User: The target is a CdiI immunity protein domain-containing protein from Burkholderiaceae.

Target sequence: MIQTENSHSYPNLDTLFGGYLNQDYHYIGDSIEEIVSIYKNAITSEMRKSAINEINQLAANFGEDLDGAFYEMYGHDFNPKLWGHTTASFLEELKRILSE

Starting minibinder: SEEIKKLIKEGYMQLMGLEVKSYSYVRENPTPNTELDKNKLRDAFYDARKEFRKIVSYIRSKDDDISKEEIEDLFNSLADKLESSFLRIIASR

Computed backbone of the complex, before any changes:
Amino acid sequence: MIQTENSHSYPNLDTLFGGYLNQDYHYIGDSIEEIVSIYKNAITSEMRKSAINEINQLAANFGEDLDGAFYEMYGHDFNPKLWGHTTASFLEELKRILSE
Amino acid sequence: SEEIKKLIKEGYMQLMGLEVKSYSYVRENPTPNTELDKNKLRDAFYDARKEFRKIVSYIRSKDDDISKEEIEDLFNSLADKLESSFLRIIASR
């Protein structure tokens, strides 16, 4: 079985989890809202729209498999359960913050 | 101390600002190699975060025996190295 890299479809999410919502989060904030707001203010309006589209595509692509897929892609960086979220509730929170 | 904590936060935000600008540039200036360029950038920024953590460990090992100027120089040097890597990626396609 050939292993494939699974990050190419979600570049704005890759940046969010790779740079902001990861083990280094404590350098910039203490809550999801604070950290994501800093990310939001660092990107363009067009990138915010792209990030929202990526979230919708992620949810649509995996459906009932969303928890497992999210964990495989980003679980080493970020676990929504440790922050009081399901994967789905976290993704809705992201869209809310990015849309404001 | 709070001053050192603030400087570390500023250094991290400087690094992430470069990442956003670099991806934005590649996105706004597409080539047939755009996906390869994105992968190279991802790898460069992953390495830069590892370097950032080493700098933070060094700063913390000094137990406040480190100046603001030295801290800023360490983070500016990292940013310069990363910017040079970005320019090499852009130049080599």

Reply: All structures and effects here are computed rather than measured, with each effect resting on how a structure prediction model scores the interface.

User: What does Y12H do to the binder?

Reply: Tyr12, on the binder's first helix, hydrogen-bonds to the backbone of target Gly19 and rests against target Asp24, Tyr27 and Ile28. The histidine variant scores below the parent sequence and cannot be placed reliably on the target. The shorter ring probably cannot reach that backbone while covering the same surface.

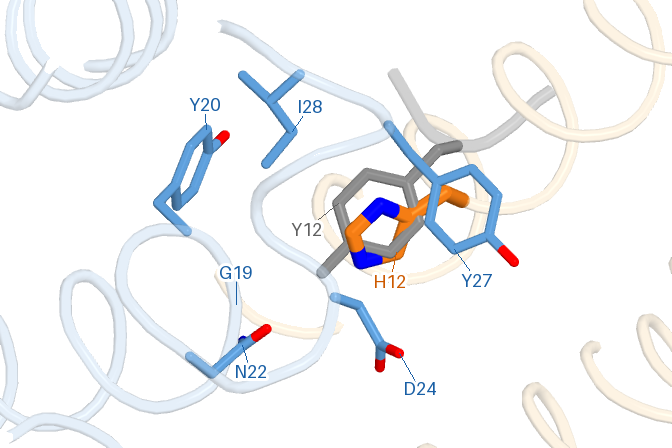
Y12H near target Gly19, Asp24, Tyr27 and Ile28, with the old side chain gray, the new one orange and target residues blue. Throughout, dashed lines are the polar contacts of just the one model drawn; the discussion ignores those that don't recur across predictions.

User: What about M16Y?

Reply: Binder Met16, one helical turn along, lies against target Gly19 and Tyr20. The predicted effect is negative, and no dependable binding mode emerges. A rigid aromatic ring may be too bulky this close to the target helix.

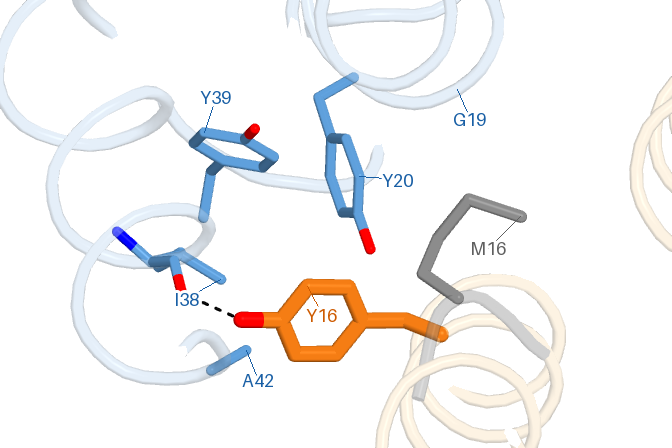
M16Y beside target Gly19, Tyr20 and Ile38.

User: How does Y12T/R49E fare?

Reply: It replaces both binder Tyr12 and Arg49, a second-helix residue that hydrogen-bonds to the backbone of target Gly18. The variant is a poorer predicted binder, with an uncertain placement. Losing the ring could be responsible, as could bringing a negative charge near target Asp24, but the trial does not separate them.

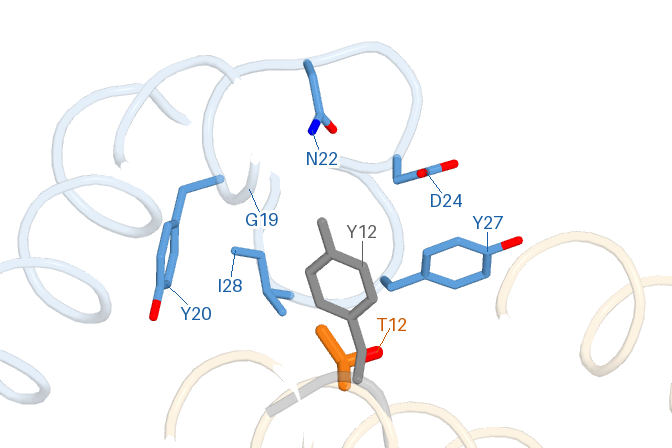
Y12T laid onto the parent's pose, with target Gly19, Asp24, Tyr27 and Ile28.

User: And R27Q?

Reply: Arg27, late in the binder's first helix, only grazes target Asn12 and Met47. Glutamine scores about level with the parent sequence, which is kept. It still brushes target Met47, while binder Arg42 picks up target His8 and binder Val56 loses target Tyr27. The charge at this site seems to contribute little.

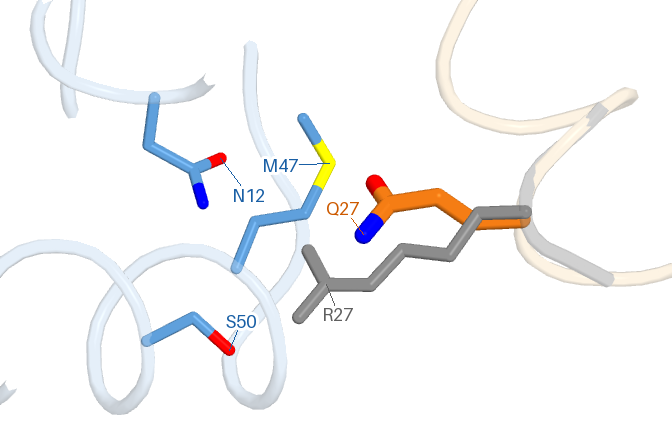
R27Q with target Asn12, Met47 and Ser50.

User: What happens with E35K/R60V?

Reply: Both sit on the binder's second helix, Glu35 in faint contact with target His8 and Arg60 with target Tyr27. The predicted effect is neutral, so neither is retained. The lysine skims target Gln3 and Glu5, the valine makes no lasting contact, and binder Arg49 gains a salt bridge to target Asp24. Both sites appear peripheral.

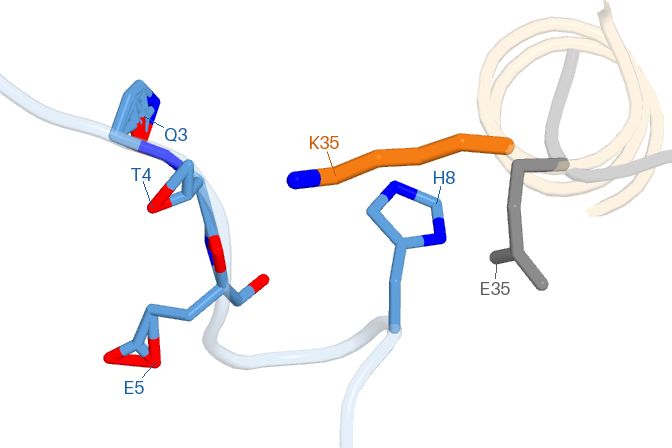
E35K near target Gln3, Glu5 and His8.

User: What does M16A/R27A do?

Reply: It trims binder Met16, which touches target Gly19 and Tyr20, and binder Arg27 at the rim. The pair is predicted to stabilize the complex and becomes the parent sequence. Binder Ala16 still meets target Tyr20, while Ala27 has no steady partner. Binder Tyr12 gains a hydrogen bond to target Asn22, though binder Lys9 and Val20 lose target Tyr27 and Met47, respectively. A small residue at position 16 may let the helix settle closer, which would fit the M16Y result, but neither alanine is tested alone.

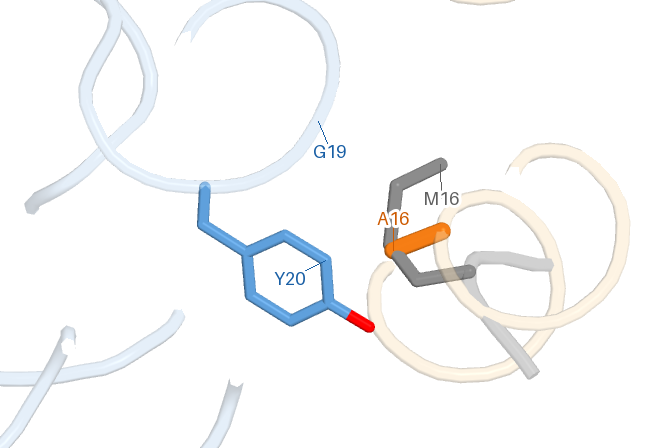
M16A against target Gly19 and Tyr20.

User: How does V56M compare with that parent?

Reply: Val56, on the binder's second helix, sits against the ring of target Tyr27. Methionine scores far below the parent sequence, and the complex has no trustworthy arrangement. The space beside that ring probably suits a compact side chain better than a long one.

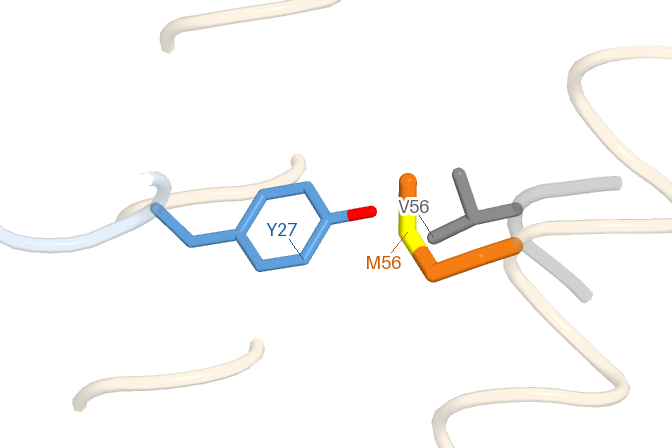
V56M next to target Tyr27.

User: What about M13A/R53F?

Reply: Binder Met13 covers target Ile28 and Ile38, and binder Arg53 forms a salt bridge with target Asp24. The predicted effect is strongly negative, leaving no reliable pose to inspect. Giving up hydrophobic contact and a charge pair together is a plausible cause, though each mutation's share is unknown.

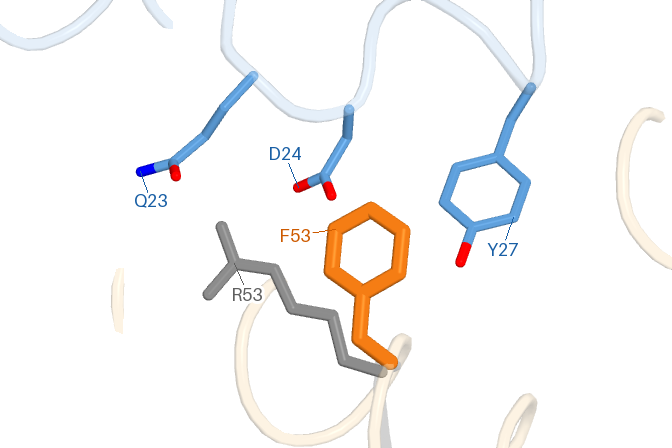
R53F laid onto the parent's pose, with target Gln23, Asp24 and Tyr27.

User: And M13I/N39D?

Reply: This also replaces binder Met13 over target Ile28 and Ile38, along with Asn39, a second-helix residue with no regular target contact. The variant is a much better predicted binder, and both mutations are carried forward. Binder Ile13 touches the same isoleucines and Asp39 remains unengaged, so the contacts do not explain the gain. A branched, less flexible side chain might fit the patch more snugly, but a contribution from Asp39 cannot be excluded.

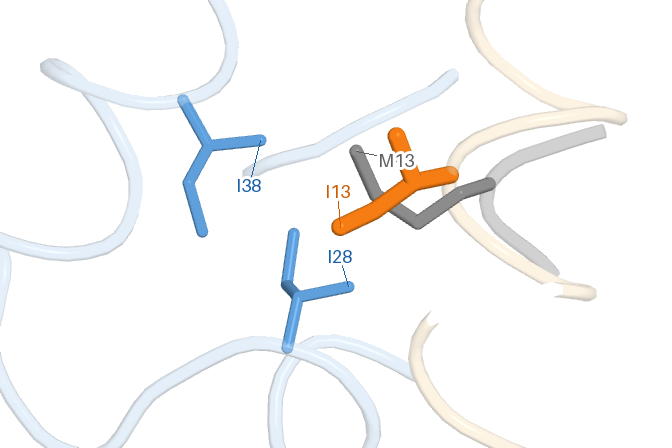
M13I with target Ile28 and Ile38.

User: What does Y12H/R49Q do in this background?

Reply: Binder Tyr12 now hydrogen-bonds to target Asn22 and the Gly19 backbone while lying against Gly19, Asp24, Tyr27 and Ile28. Binder Arg49 pairs with target Asp24. The mutations are predicted to destabilize the complex greatly, and the binder finds no convincing position. Since Y12H alone is unfavorable in the starting design, losing the tyrosine probably accounts for at least part of this.

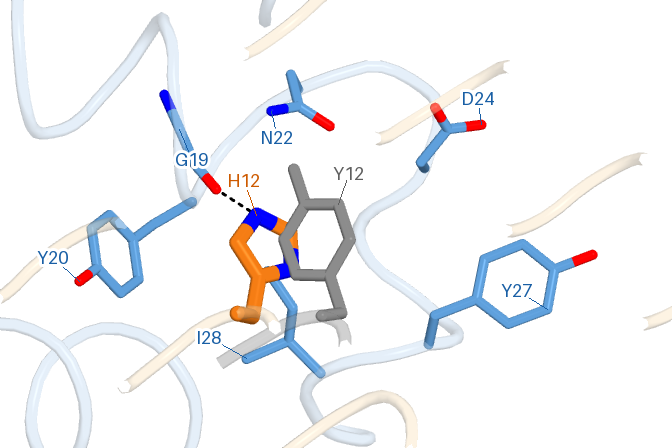
Y12H among target Gly19, Asn22, Asp24 and Tyr27.

User: How about E19Y?

Reply: Glu19, on the binder's first helix, hardly reaches target Thr15. Tyrosine scores far above the parent sequence and is adopted. It lies across target Thr15 and Gly18, and binder Ala27 now meets target Pro11, although binder Tyr12 loses its packing against target Gly19. Glycine leaves a helix surface exposed, and a flat ring probably covers it better than a charged carboxylate does.

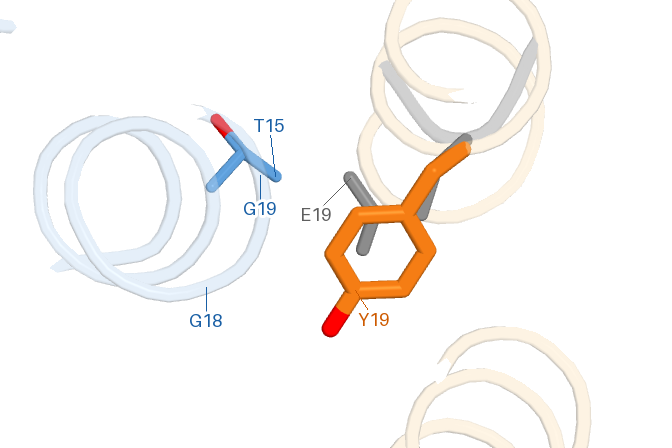
E19Y beside target Thr15, Gly18 and Gly19.

User: What comes of I8A/L36F?

Reply: Binder Ile8 leans on target Tyr27, whereas binder Leu36 has no consistent contact. The score is essentially unchanged, and the parent sequence stays. Neither new residue engages the target. Binder Lys9 gains a hydrogen bond to the backbone of target Ile28, while binder Ile13 loses touch with that residue. The Ile8 contact looks dispensable, at least in this pairing.

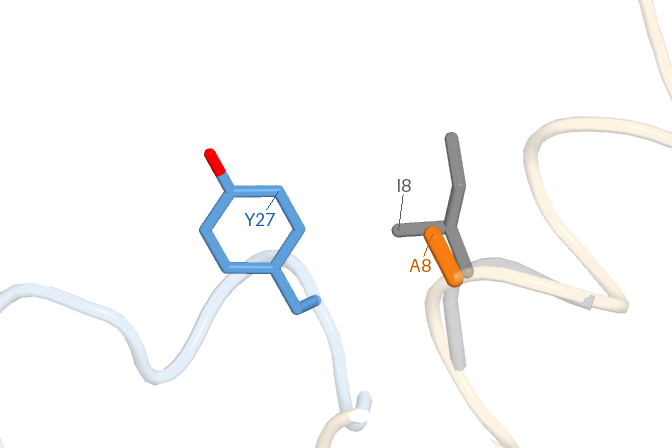
I8A near target Tyr27.

User: And Y19F/R49A?

Reply: Binder Tyr19 covers target Thr15 and Gly18, and binder Arg49 touches target Asn22 and bridges to Asp24. This is a comparable predicted binder and is not taken forward. Phenylalanine keeps the ring's contacts, suggesting that the hydroxyl matters little, while alanine scarcely reaches target Asp24. New hydrogen bonds, from binder Tyr46 to target Asp77 and from binder Lys9 to the target Ile28 backbone, may offset the lost salt bridge.

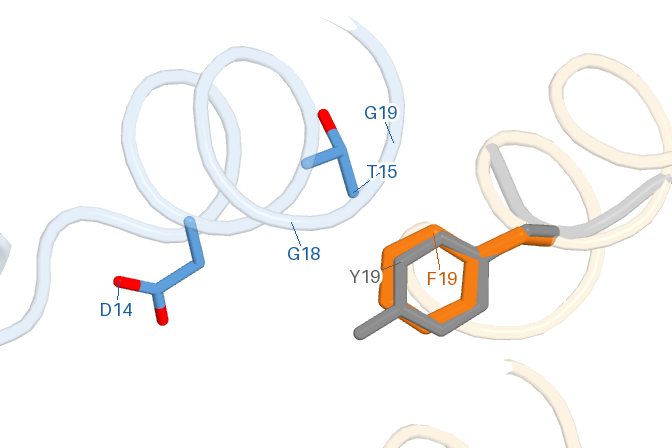
Y19F with target Asp14, Thr15, Gly18 and Gly19.

User: What does I13V change?

Reply: Binder Ile13 spans target Ile28 and Ile38. The predicted effect is neutral, so isoleucine remains. Valine reaches only target Ile38, and binder Lys9 trades its salt bridge with target Glu34 for a hydrogen bond to the target Ile28 backbone. A smaller branched hydrophobic residue appears sufficient here.

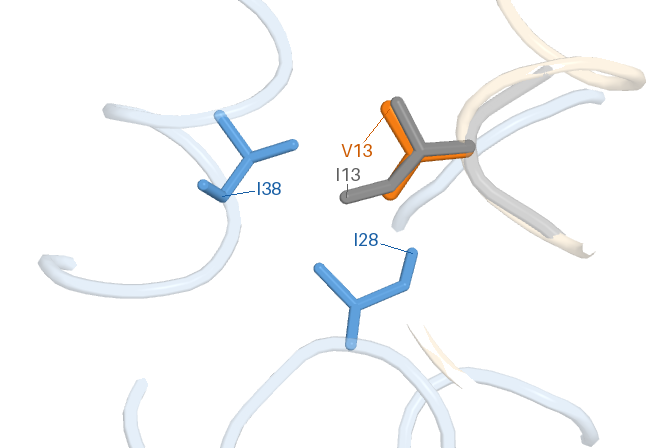
I13V beside target Ile28 and Ile38.

User: How does R53Y fare?

Reply: Binder Arg53 makes a salt bridge with target Asp24. The variant scores on a par with the parent sequence, which is again kept. Tyrosine hydrogen-bonds to that aspartate and rests against it, while binder Ile13 and Arg49 lose target Ile28 and Asn22, respectively. A neutral hydrogen-bond donor can apparently stand in for the charge. The phenylalanine in M13A/R53F offers no such donor.

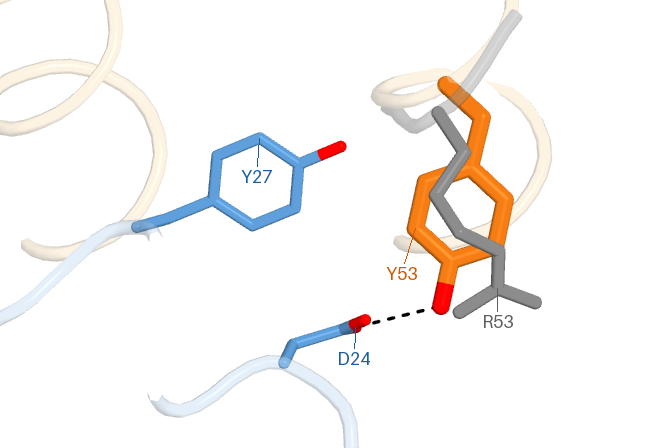
R53Y with target Asp24 and Tyr27.

User: What about R49Y?

Reply: Binder Arg49 lies against target Asn22 and pairs with target Asp24. This mutation is predicted to destabilize the complex and is dropped. The tyrosine hydrogen-bonds to target Asp24 and contacts both it and target Tyr27, but binder Arg53 loses its salt bridge and binder Tyr12 its contact with that aspartate. Because alanine is tolerated here alongside Y19F, the ring's disturbance of its neighbors is a likelier cause than the missing charge.

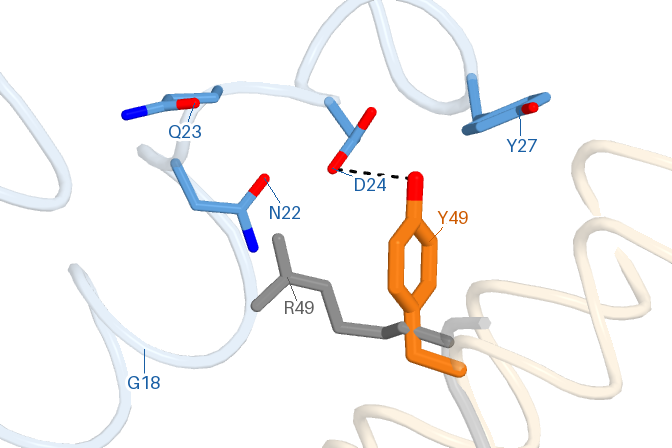
R49Y among target Asn22, Asp24 and Tyr27.

User: Which design comes out best overall?

Reply: The variant carrying M13I/M16A/E19Y/R27A/N39D scores far above the starting design, and its interface is predicted with confidence.

Its sequence is: SEEIKKLIKEGYIQLAGLYVKSYSYVAENPTPNTELDKDKLRDAFYDARKEFRKIVSYIRSKDDDISKEEIEDLFNSLADKLESSFLRIIASR

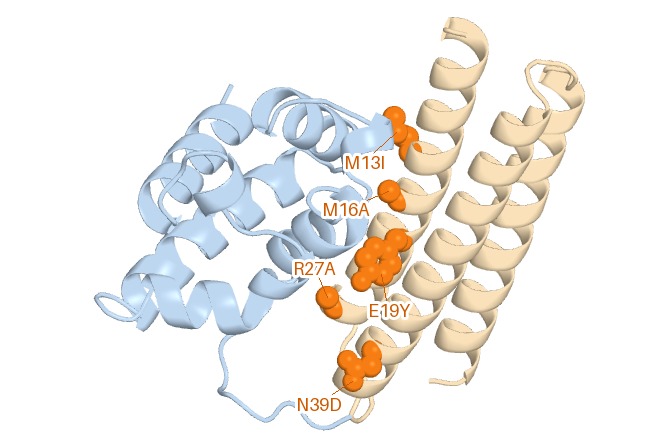
The whole final complex, with the target pale blue, the binder pale orange and side chains that differ from the start as orange spheres.

User: What does this target want from a binder?

Reply: On the binder's first helix, the predictions favor tyrosine at position 12, where it hydrogen-bonds to target Asn22 and the Gly19 backbone and rests on Asp24, Tyr27 and Ile28. They also favor an aromatic ring at position 19, over target Thr15 and Gly18, the only gain traced to a single mutation. A branched hydrophobic residue suits position 13, facing target Ile38, and a small one suits position 16, against target Tyr20, though both gains come from paired mutations. Binder Val20, Tyr23, Phe45 and Phe52 also line the modelled interface but are untested.

On the second helix, the predictions favor compact valine at position 56, beside target Tyr27, and arginine or tyrosine at position 53 to engage target Asp24. Binder Arg49 shares that aspartate but seems less essential. They disfavor shortening binder Tyr12, placing tyrosine at position 16 or 49, lengthening position 56 to methionine, and removing the hydrophobic contact at 13 together with the polar contact at 53.